Substitutions in a nanobody against a bacterial Sel1 repeat family protein

Target sequence: MSSPEQSGPSTKQWLEALSLADNGDWTEAHELVQAGNDPAAFWIHANLHREEGDHGNAGYWYQRAGQDPREGDLREERDEIRKSLQD

Starting nanobody (the binder): QVQLQESGGGLVQAGGSLRLSCAASGNISSTAIRGWYRQAPGKEREFVAAIRGDGSTKYADSVKGRFTISRDNAKNTVYLQMNSLKPEDTAVYYCASLASSYWGQGTQVTVSS

Predicted starting complex, target first:
């Protein structure tokens, strides 16, 4: 029987990752999302790789998130993710 | 507890069609981004299709023109209409919301050649 414990508060964790990224704490933000297995984690992961300039890896994570690659302001994209998590 | 429940899978011959359903239970917003993913044995889970709150859609290149995602807000249900099925579409199909950290059992789609 699969464990229901996996349904915990992912939104809280992803909001924290976005805050870390906004504060320039790239490594910490990346550590939070790299183990994630849901679309929000994939989308934040894409944003982080775009920030570091790894556009190939960013493209991979955008595809897994079901999002078109962004090319604009990184902070604006994180605001979009934050808003979508709260929707 | 499972907040999203997939159904509608089955065995179908190549060229056939299936319609998958993803019923949401609990307090999931009807405007939340929802999507379909699939996983074949020995492969990583891959994106298939998504529908956003504004109704816009995105598809993986491998399914464009054959699959259609749609939403019935009154039933809080998302559908995946799969036409022109190919053996390569064989997989367990999962639905997800943006912050869905739990992957349930999914629904098996098997396309025979």
């Amino acid at each position: 029987m699969s464990s229901p414990e996996q349904s915990g508060p992912s939104t809280k964790q992803w909001l924290e990752a976005l805050s870390l990224a906004d504060n320039g704490d790239w490594t910490e933000a990346h550590e939070l999302v790299q183990a994630g297995n849901d679309p929000a984690a994939f989308w934040i992961h894409a944003n982080l790789h775009r920030e570091e300039g790894d556009h190939g890896n960013a493209g991979y994570w955008y595809q897994r998130a079901g999002q078109d690659p962004r090319e604009g302001d990184l902070r604006e994209e994180r605001d979009e993710i934050r808003k979508s998590l709260q929707d | 507890q499972v907040q999203l429940q997939e159904s509608g899978g089955g065995l179908v011959q190549a060229g056939g069609s299936l319609r998958l359903s993803c019923a949401a239970s609990g307090n999931i917003s009807s405007t939340a981004i929802r999507g379909w993913y699939r996983q074949a044995p020995g492969k990583e889970r891959e994106f298939v299709a998504a529908i956003r709150g504004d109704g816009s859609t995105k598809y993986a290149d491998s399914v464009k023109g054959r699959f259609t995602i749609s939403r019935d807000n009154a039933k809080n249900t998302v559908y995946l209409q799969m036409n022109s099925l190919k053996p390569e579409d064989t997989a367990v199909y999962y639905c997800a919301s943006l912050a869905s950290s739990y992957w349930g059992q999914g629904t098996q789609v098997t396309v025979s050649s």

The site spans the target's helical Pro39, Ala40, Trp43, Arg64, Ser84 and Leu85, a loop from Gly66 to Asp68, and residues near both chain ends. Numbering runs sequentially along each chain, not by an antibody scheme. All structures and binding effects here are computed, not measured. Each step alters the working design, the best so far, and is compared with it.

Q: Step 1 is L98Y. Binder Leu98, in CDR3, rests against target Pro39, Ala40, Trp43, Ser84 and Leu85. Does this reduce the predicted hold?

A: No, the predicted hold becomes firmer, and L98Y is kept. Tyr98 still lies against Pro39 and Trp43, and adds hydrogen bonds to target Gln67 and the Ala65 backbone. Binder Ala32 also meets target Asp87. Tyrosine probably suits a hydrophobic patch with a polar rim.

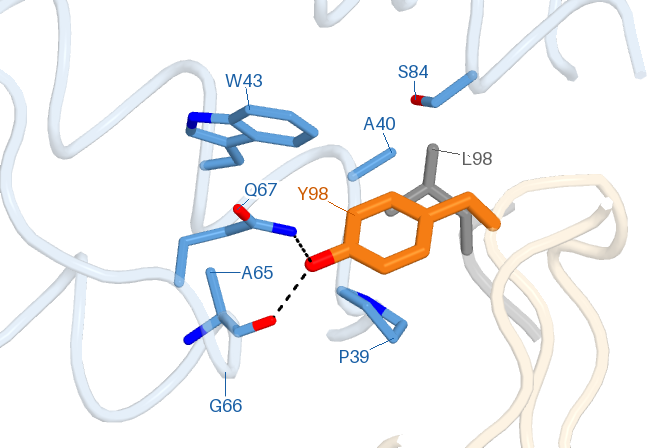
L98Y near target Pro39, Trp43, Ala65 and Gln67, with the old side chain gray, the new one orange and target residues blue. The close-ups each come from a single predicted structure, whose polar contacts are dashed; only those that persist from model to model count as bonds in the text.

Q: Step 2 is S101W. Binder Ser101, in CDR3, only grazes target Gly8, Ser10, Thr11, Trp14 and Asp38. Does this sacrifice predicted strength?

A: Yes, predicted strength is sacrificed. Trp101 settles against Ser10 alone, perhaps because its double ring fits poorly among those residues.

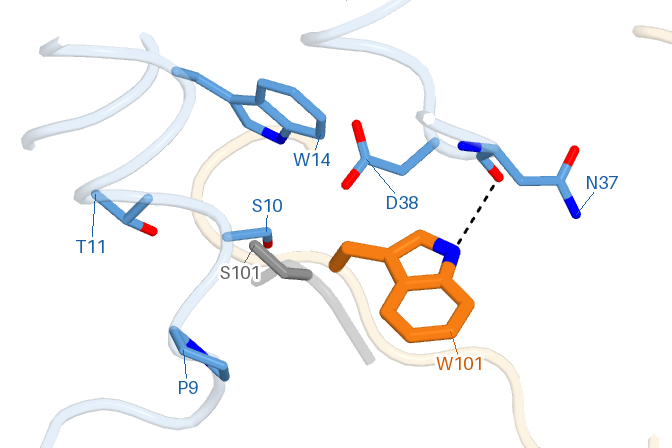
S101W near target Ser10, Thr11, Trp14 and Asp38.

Q: Step 3 pairs K58E with A99N. Binder Lys58, in CDR2, lies along target Gly66 and Gln67 and forms a salt bridge with Asp68. Binder Ala99, in CDR3, brushes target Ser84, Leu85 and Asp87. Is the modelled binder stickier?

A: No, it is predicted to be far less sticky, and cannot be placed reliably. Glutamate could repel Asp68 and asparagine could crowd its neighbours, but their effects cannot be separated.

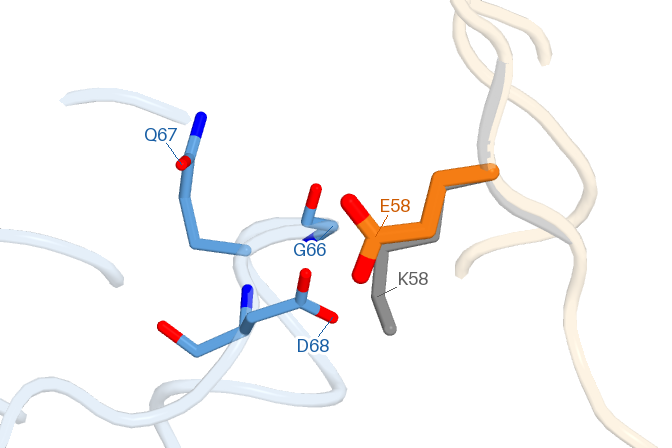
K58E, laid onto the earlier design's pose, near target Gly66, Gln67 and Asp68.

Q: Step 4 is S29D. Binder Ser29, in CDR1, sits against target Asp87. Good idea or bad idea for predicted binding?

A: Bad idea; predicted binding drops. Asp29 hardly reaches Asp87. The spot may prefer a smaller side chain, and like charges would add repulsion.

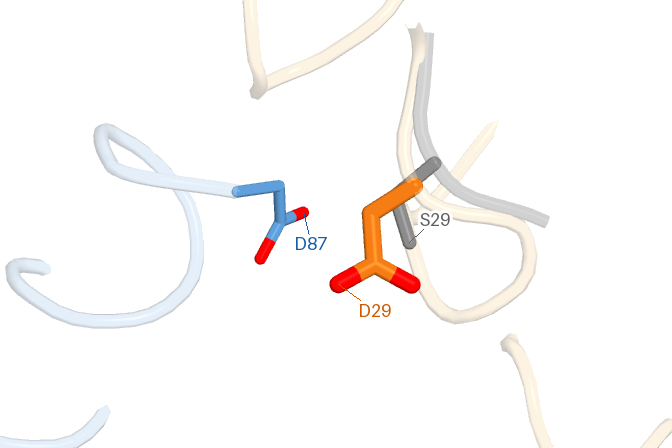
S29D near target Asp87.

Q: Step 5 is A99M, replacing the binder alanine that skims target Ser84, Leu85 and Asp87. Should this variant bind better or worse?

A: Much worse; predicted binding plunges, and no dependable pose emerges. There is probably too little room for a long side chain.

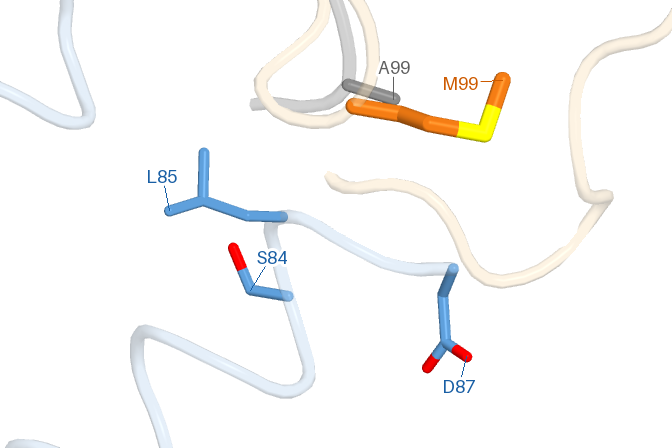
A99M near target Ser84, Leu85 and Asp87.

Q: Step 6 is S100V. Binder Ser100, in CDR3, has no lasting target contact. Does the target get a stronger predicted partner?

A: Yes, a stronger one is predicted, and S100V joins the working design. Val100 has no lasting contact either, so contacts do not explain the gain.

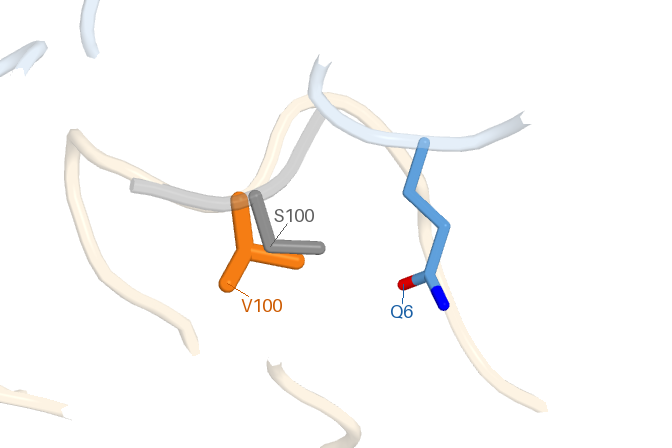
S100V with target Gln6.

Q: Step 7 pairs S29T with K58R. Binder Ser29 meets target Asp87, while binder Lys58 touches target Gly66 and Gln67 and pairs with Asp68. Is the modelled hold reduced?

A: Yes, the predicted hold is greatly reduced. Arg58 keeps the salt bridge and hydrogen-bonds to the Gln67 backbone, while binder Trp103 gains contact with target Asn37. However, Thr29 only grazes Asp87, and binder Ala32 loses it. That loosening may matter, though neither substitution can be singled out.

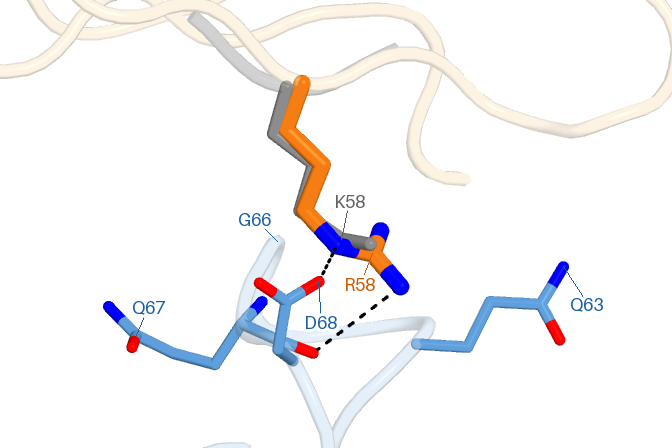
K58R near target Gly66, Gln67 and Asp68.

Q: Step 8 is I33L. Binder Ile33, in CDR1, lightly touches target Gln67. Is predicted strength sacrificed?

A: Yes, computed strength falls. Leu33 makes no consistent contact, although binder Trp103 picks up target Asn37. Such small contact changes leave the loss unexplained.

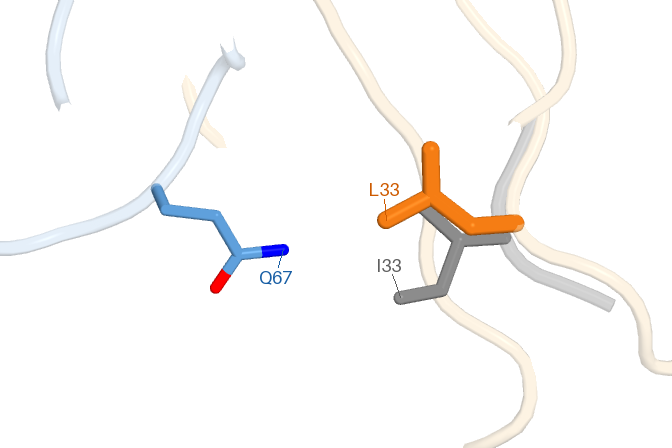
I33L near target Gln67.

Q: Step 9 pairs N27S with I33R, both in CDR1. Binder Asn27 brushes target Asp87, and binder Ile33 brushes target Gln67. Does this make the modelled binder stickier?

A: No, far less sticky in the prediction. Ser27 has no stable contact, while Arg33 hydrogen-bonds to the target's Gly66 backbone. Isoleucine may help shape the binder, but either substitution could be responsible.

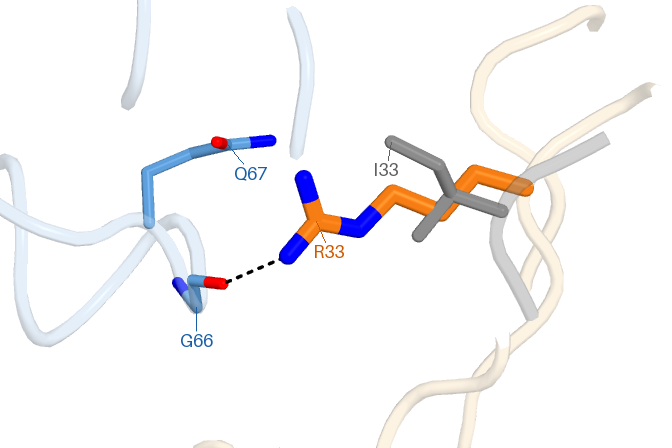
I33R near target Gly66 and Gln67.

Q: Step 10 is Y102N. Binder Tyr102, in CDR3, has no regular target contact in the working design. Good or bad for predicted binding?

A: Good; predicted affinity rises, and Y102N is carried forward. Asn102 also stays clear of the target, so the contacts offer no reason.

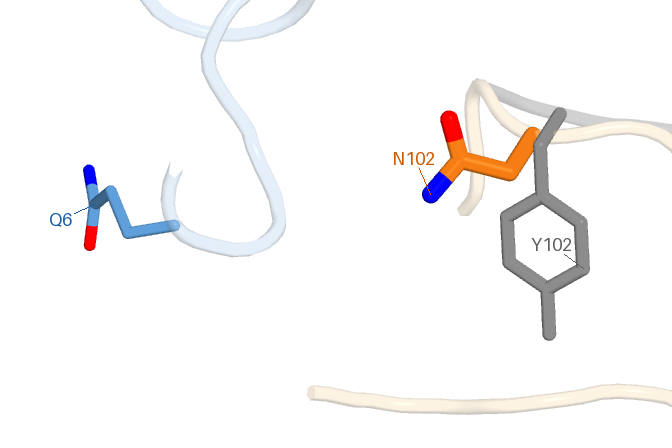
Y102N with target Gln6.

Q: Step 11 pairs A99S with S101F. Binder Ala99 skims target Thr11, Ser84, Leu85 and Asp87, and binder Ser101 skims target Ser10, Thr11, Trp14 and Asp38. Is this variant expected to bind better or worse?

A: Better; predicted binding improves, and both are kept. Ser99 rests on Leu85 and hydrogen-bonds to the Asp87 backbone. Phe101 nestles among target Pro9, Ser10, Thr11, Trp14, Asp38, Ala40 and Leu85. The ring probably fills a hollow while serine adds a bond with little bulk, but the gain belongs to the pair.

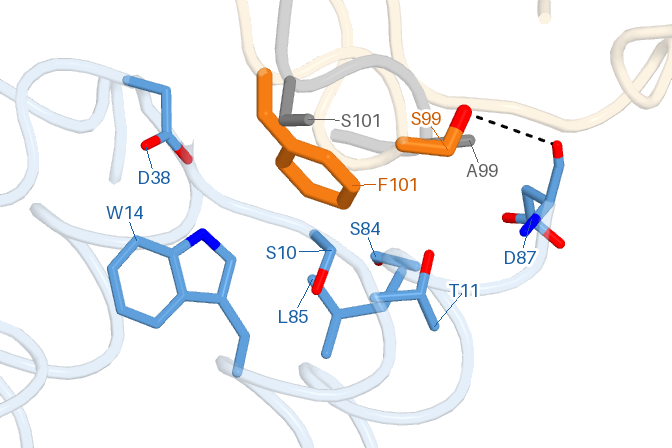
S101F and A99S near target Thr11, Trp14, Asp38, Leu85 and Asp87.

Q: Step 12 is Y98F. Binder Tyr98 now contacts target Pro39, Ala40, Trp43 and Ser84, and hydrogen-bonds to Gln67 and the Ala65 backbone. Does the target get a stronger predicted partner?

A: No, a much weaker one is predicted. Phe98 keeps the packing and adds target Leu85, but loses both hydrogen bonds. Binder Ala32, Ser99 and Phe101 each lose a contact too. Only a hydroxyl has gone, so it probably anchors CDR3.

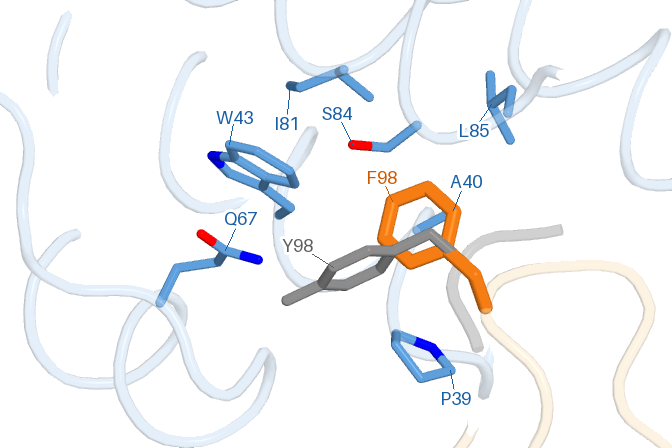
Y98F near target Pro39, Trp43, Gln67 and Leu85.

Q: Step 13 is S99Y. Binder Ser99 touches target Leu85 and bonds to the Asp87 backbone. Does this reduce the predicted hold?

A: Yes, the predicted hold is sharply reduced, and the binder's placement becomes uncertain. Like methionine, tyrosine is probably too large here.

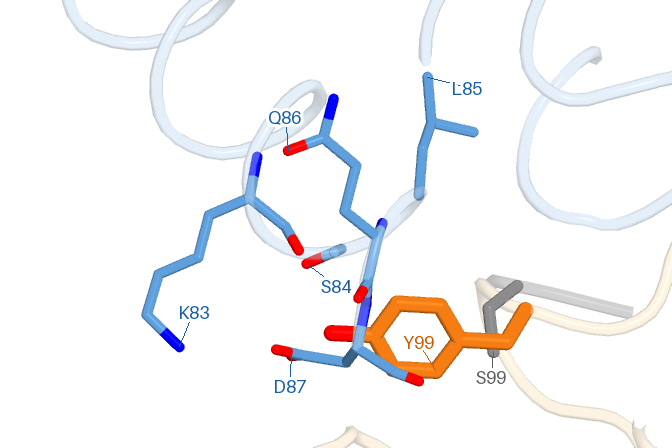
S99Y, laid onto the earlier design's pose, near target Ser84, Leu85 and Asp87.

Q: Step 14 is S99V, replacing the same binder serine beside target Leu85 and Asp87. Does it sacrifice predicted strength?

A: Yes, a great deal of predicted strength goes. Val99 touches both residues without the hydrogen bond. Alanine lacked that bond too, so valine's branching probably adds a problem of fit.

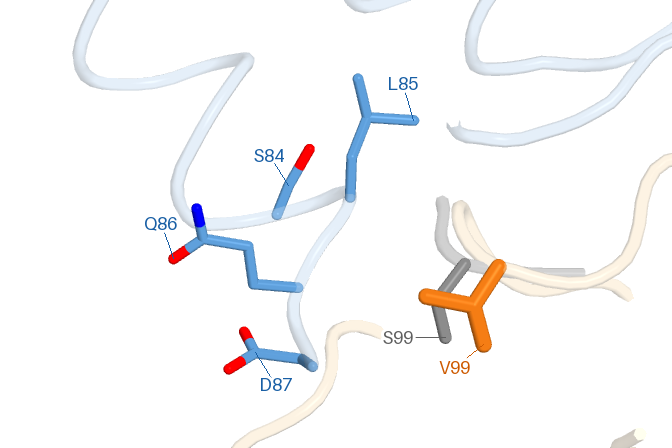
S99V near target Leu85 and Asp87.

Q: Step 15 is Y98L, restoring leucine where binder Tyr98 links the target's Trp43 patch to Ala65 and Gln67. Is the modelled binder stickier?

A: No, it is predicted to be much less sticky. Leu98 keeps the packing but neither hydrogen bond. Binder Ala32 loses target Asp87 and binder Phe101 loses target Ala40, while binder Arg45 and Trp103 gain target Arg64 and Asn37, respectively. Hydrophobic contact alone again seems insufficient.

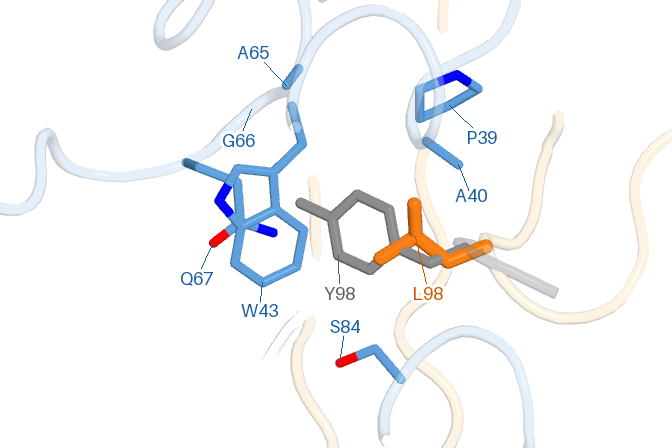
Y98L near target Pro39, Trp43, Ala65 and Gln67.

Q: Step 16 is F101W. Binder Phe101 sits among target Pro9, Ser10, Thr11, Trp14, Asp38, Ala40 and Leu85. Good idea or bad for predicted binding?

A: Bad idea; computed binding drops steeply. Trp101 retains only Asp38. Together with step 2, this suggests the hollow cannot take a double ring.

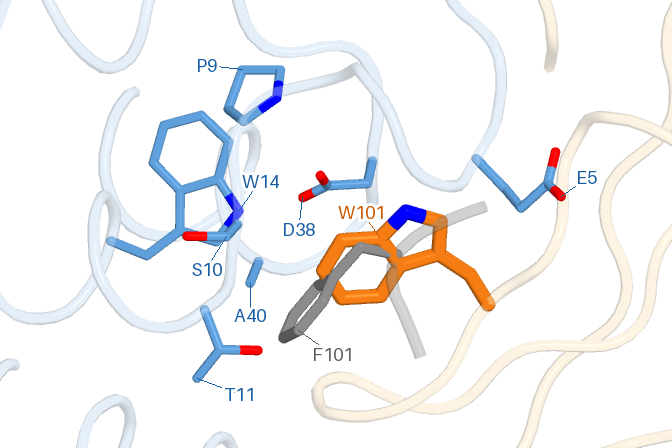
F101W near target Pro9, Thr11, Trp14 and Asp38.

Q: Step 17 is Y98N. Binder Tyr98 lies against target Pro39, Ala40, Trp43 and Ser84 and bonds to Ala65 and Gln67. Should the variant bind better or worse?

A: Worse; predicted binding drops. Asn98 contacts only Ser84, while binder Trp103 gains target Asn37. Asparagine is probably too short to reach tyrosine's partners. Why it costs less than phenylalanine or leucine is not clear from the contacts.

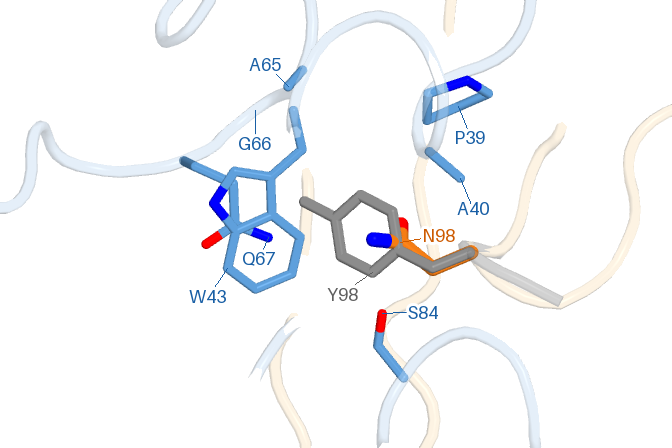
Y98N near target Trp43, Ala65, Gln67 and Ser84.

Q: Step 18 pairs S97A with F101Y. Binder Ser97, in CDR3, grazes target Pro39, and binder Phe101 fills the hollow by target Trp14. Does the target get a stronger predicted partner?

A: No, the modelled partner is far weaker. Neither new residue keeps a steady contact, and binder Ser99 no longer rests on target Leu85. The hollow may lack room for a hydroxyl, though S97A could also contribute.

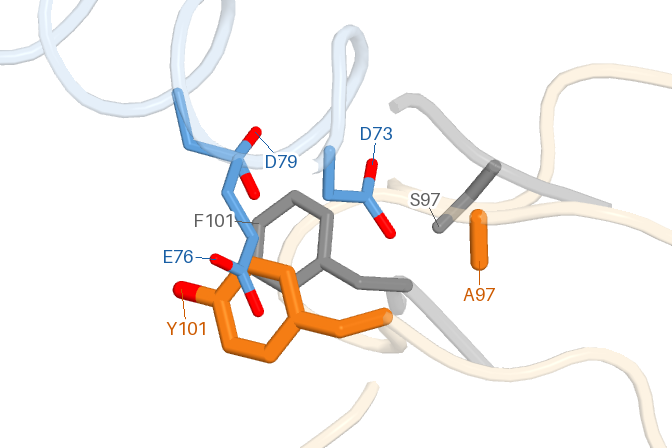
F101Y and S97A, with the old binder laid onto the new pose, shown with target Asp73, Glu76 and Asp79.

The best design overall comes from step 11 and carries L98Y, A99S, S100V, S101F and Y102N. It is predicted to bind far better than the start, with a confidently modelled interface.

Final sequence: QVQLQESGGGLVQAGGSLRLSCAASGNISSTAIRGWYRQAPGKEREFVAAIRGDGSTKYADSVKGRFTISRDNAKNTVYLQMNSLKPEDTAVYYCASYSVFNWGQGTQVTVSS

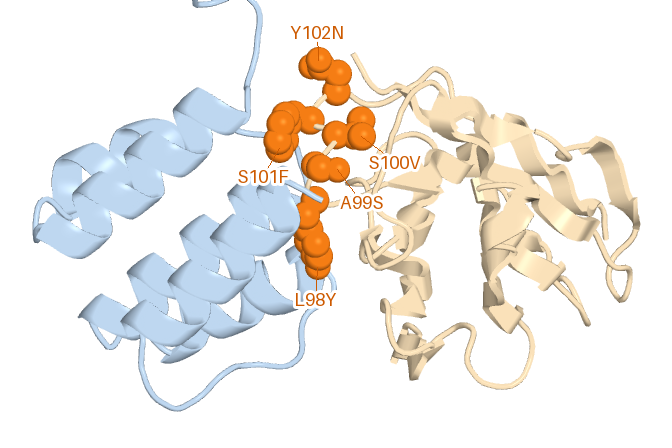
The final complex, with the target pale blue, the binder pale orange and side chains that differ from the start as orange spheres.

For this target, the predictions favor an interface centred on CDR3. Binder position 98 wants tyrosine, with a ring for target Pro39 and Trp43 and a hydroxyl for Ala65 and Gln67. Position 99 wants a very small residue beside target Leu85 and Asp87, and position 101 a phenylalanine by target Trp14, with serine and phenylalanine gaining as a pair. Binder Val100 and Asn102 are favored without direct contact.

Around this core, the predictions favor keeping binder Ser29 by target Asp87, Lys58 by target Asp68, and Ile33. Binder framework residues Tyr37, Glu44, Phe47 and Trp103 also contact the target but are never varied. The computed results argue against losing the hydroxyl at binder position 98, bulk or branching at 99, tryptophan at 101, and acidic side chains facing the target's aspartates.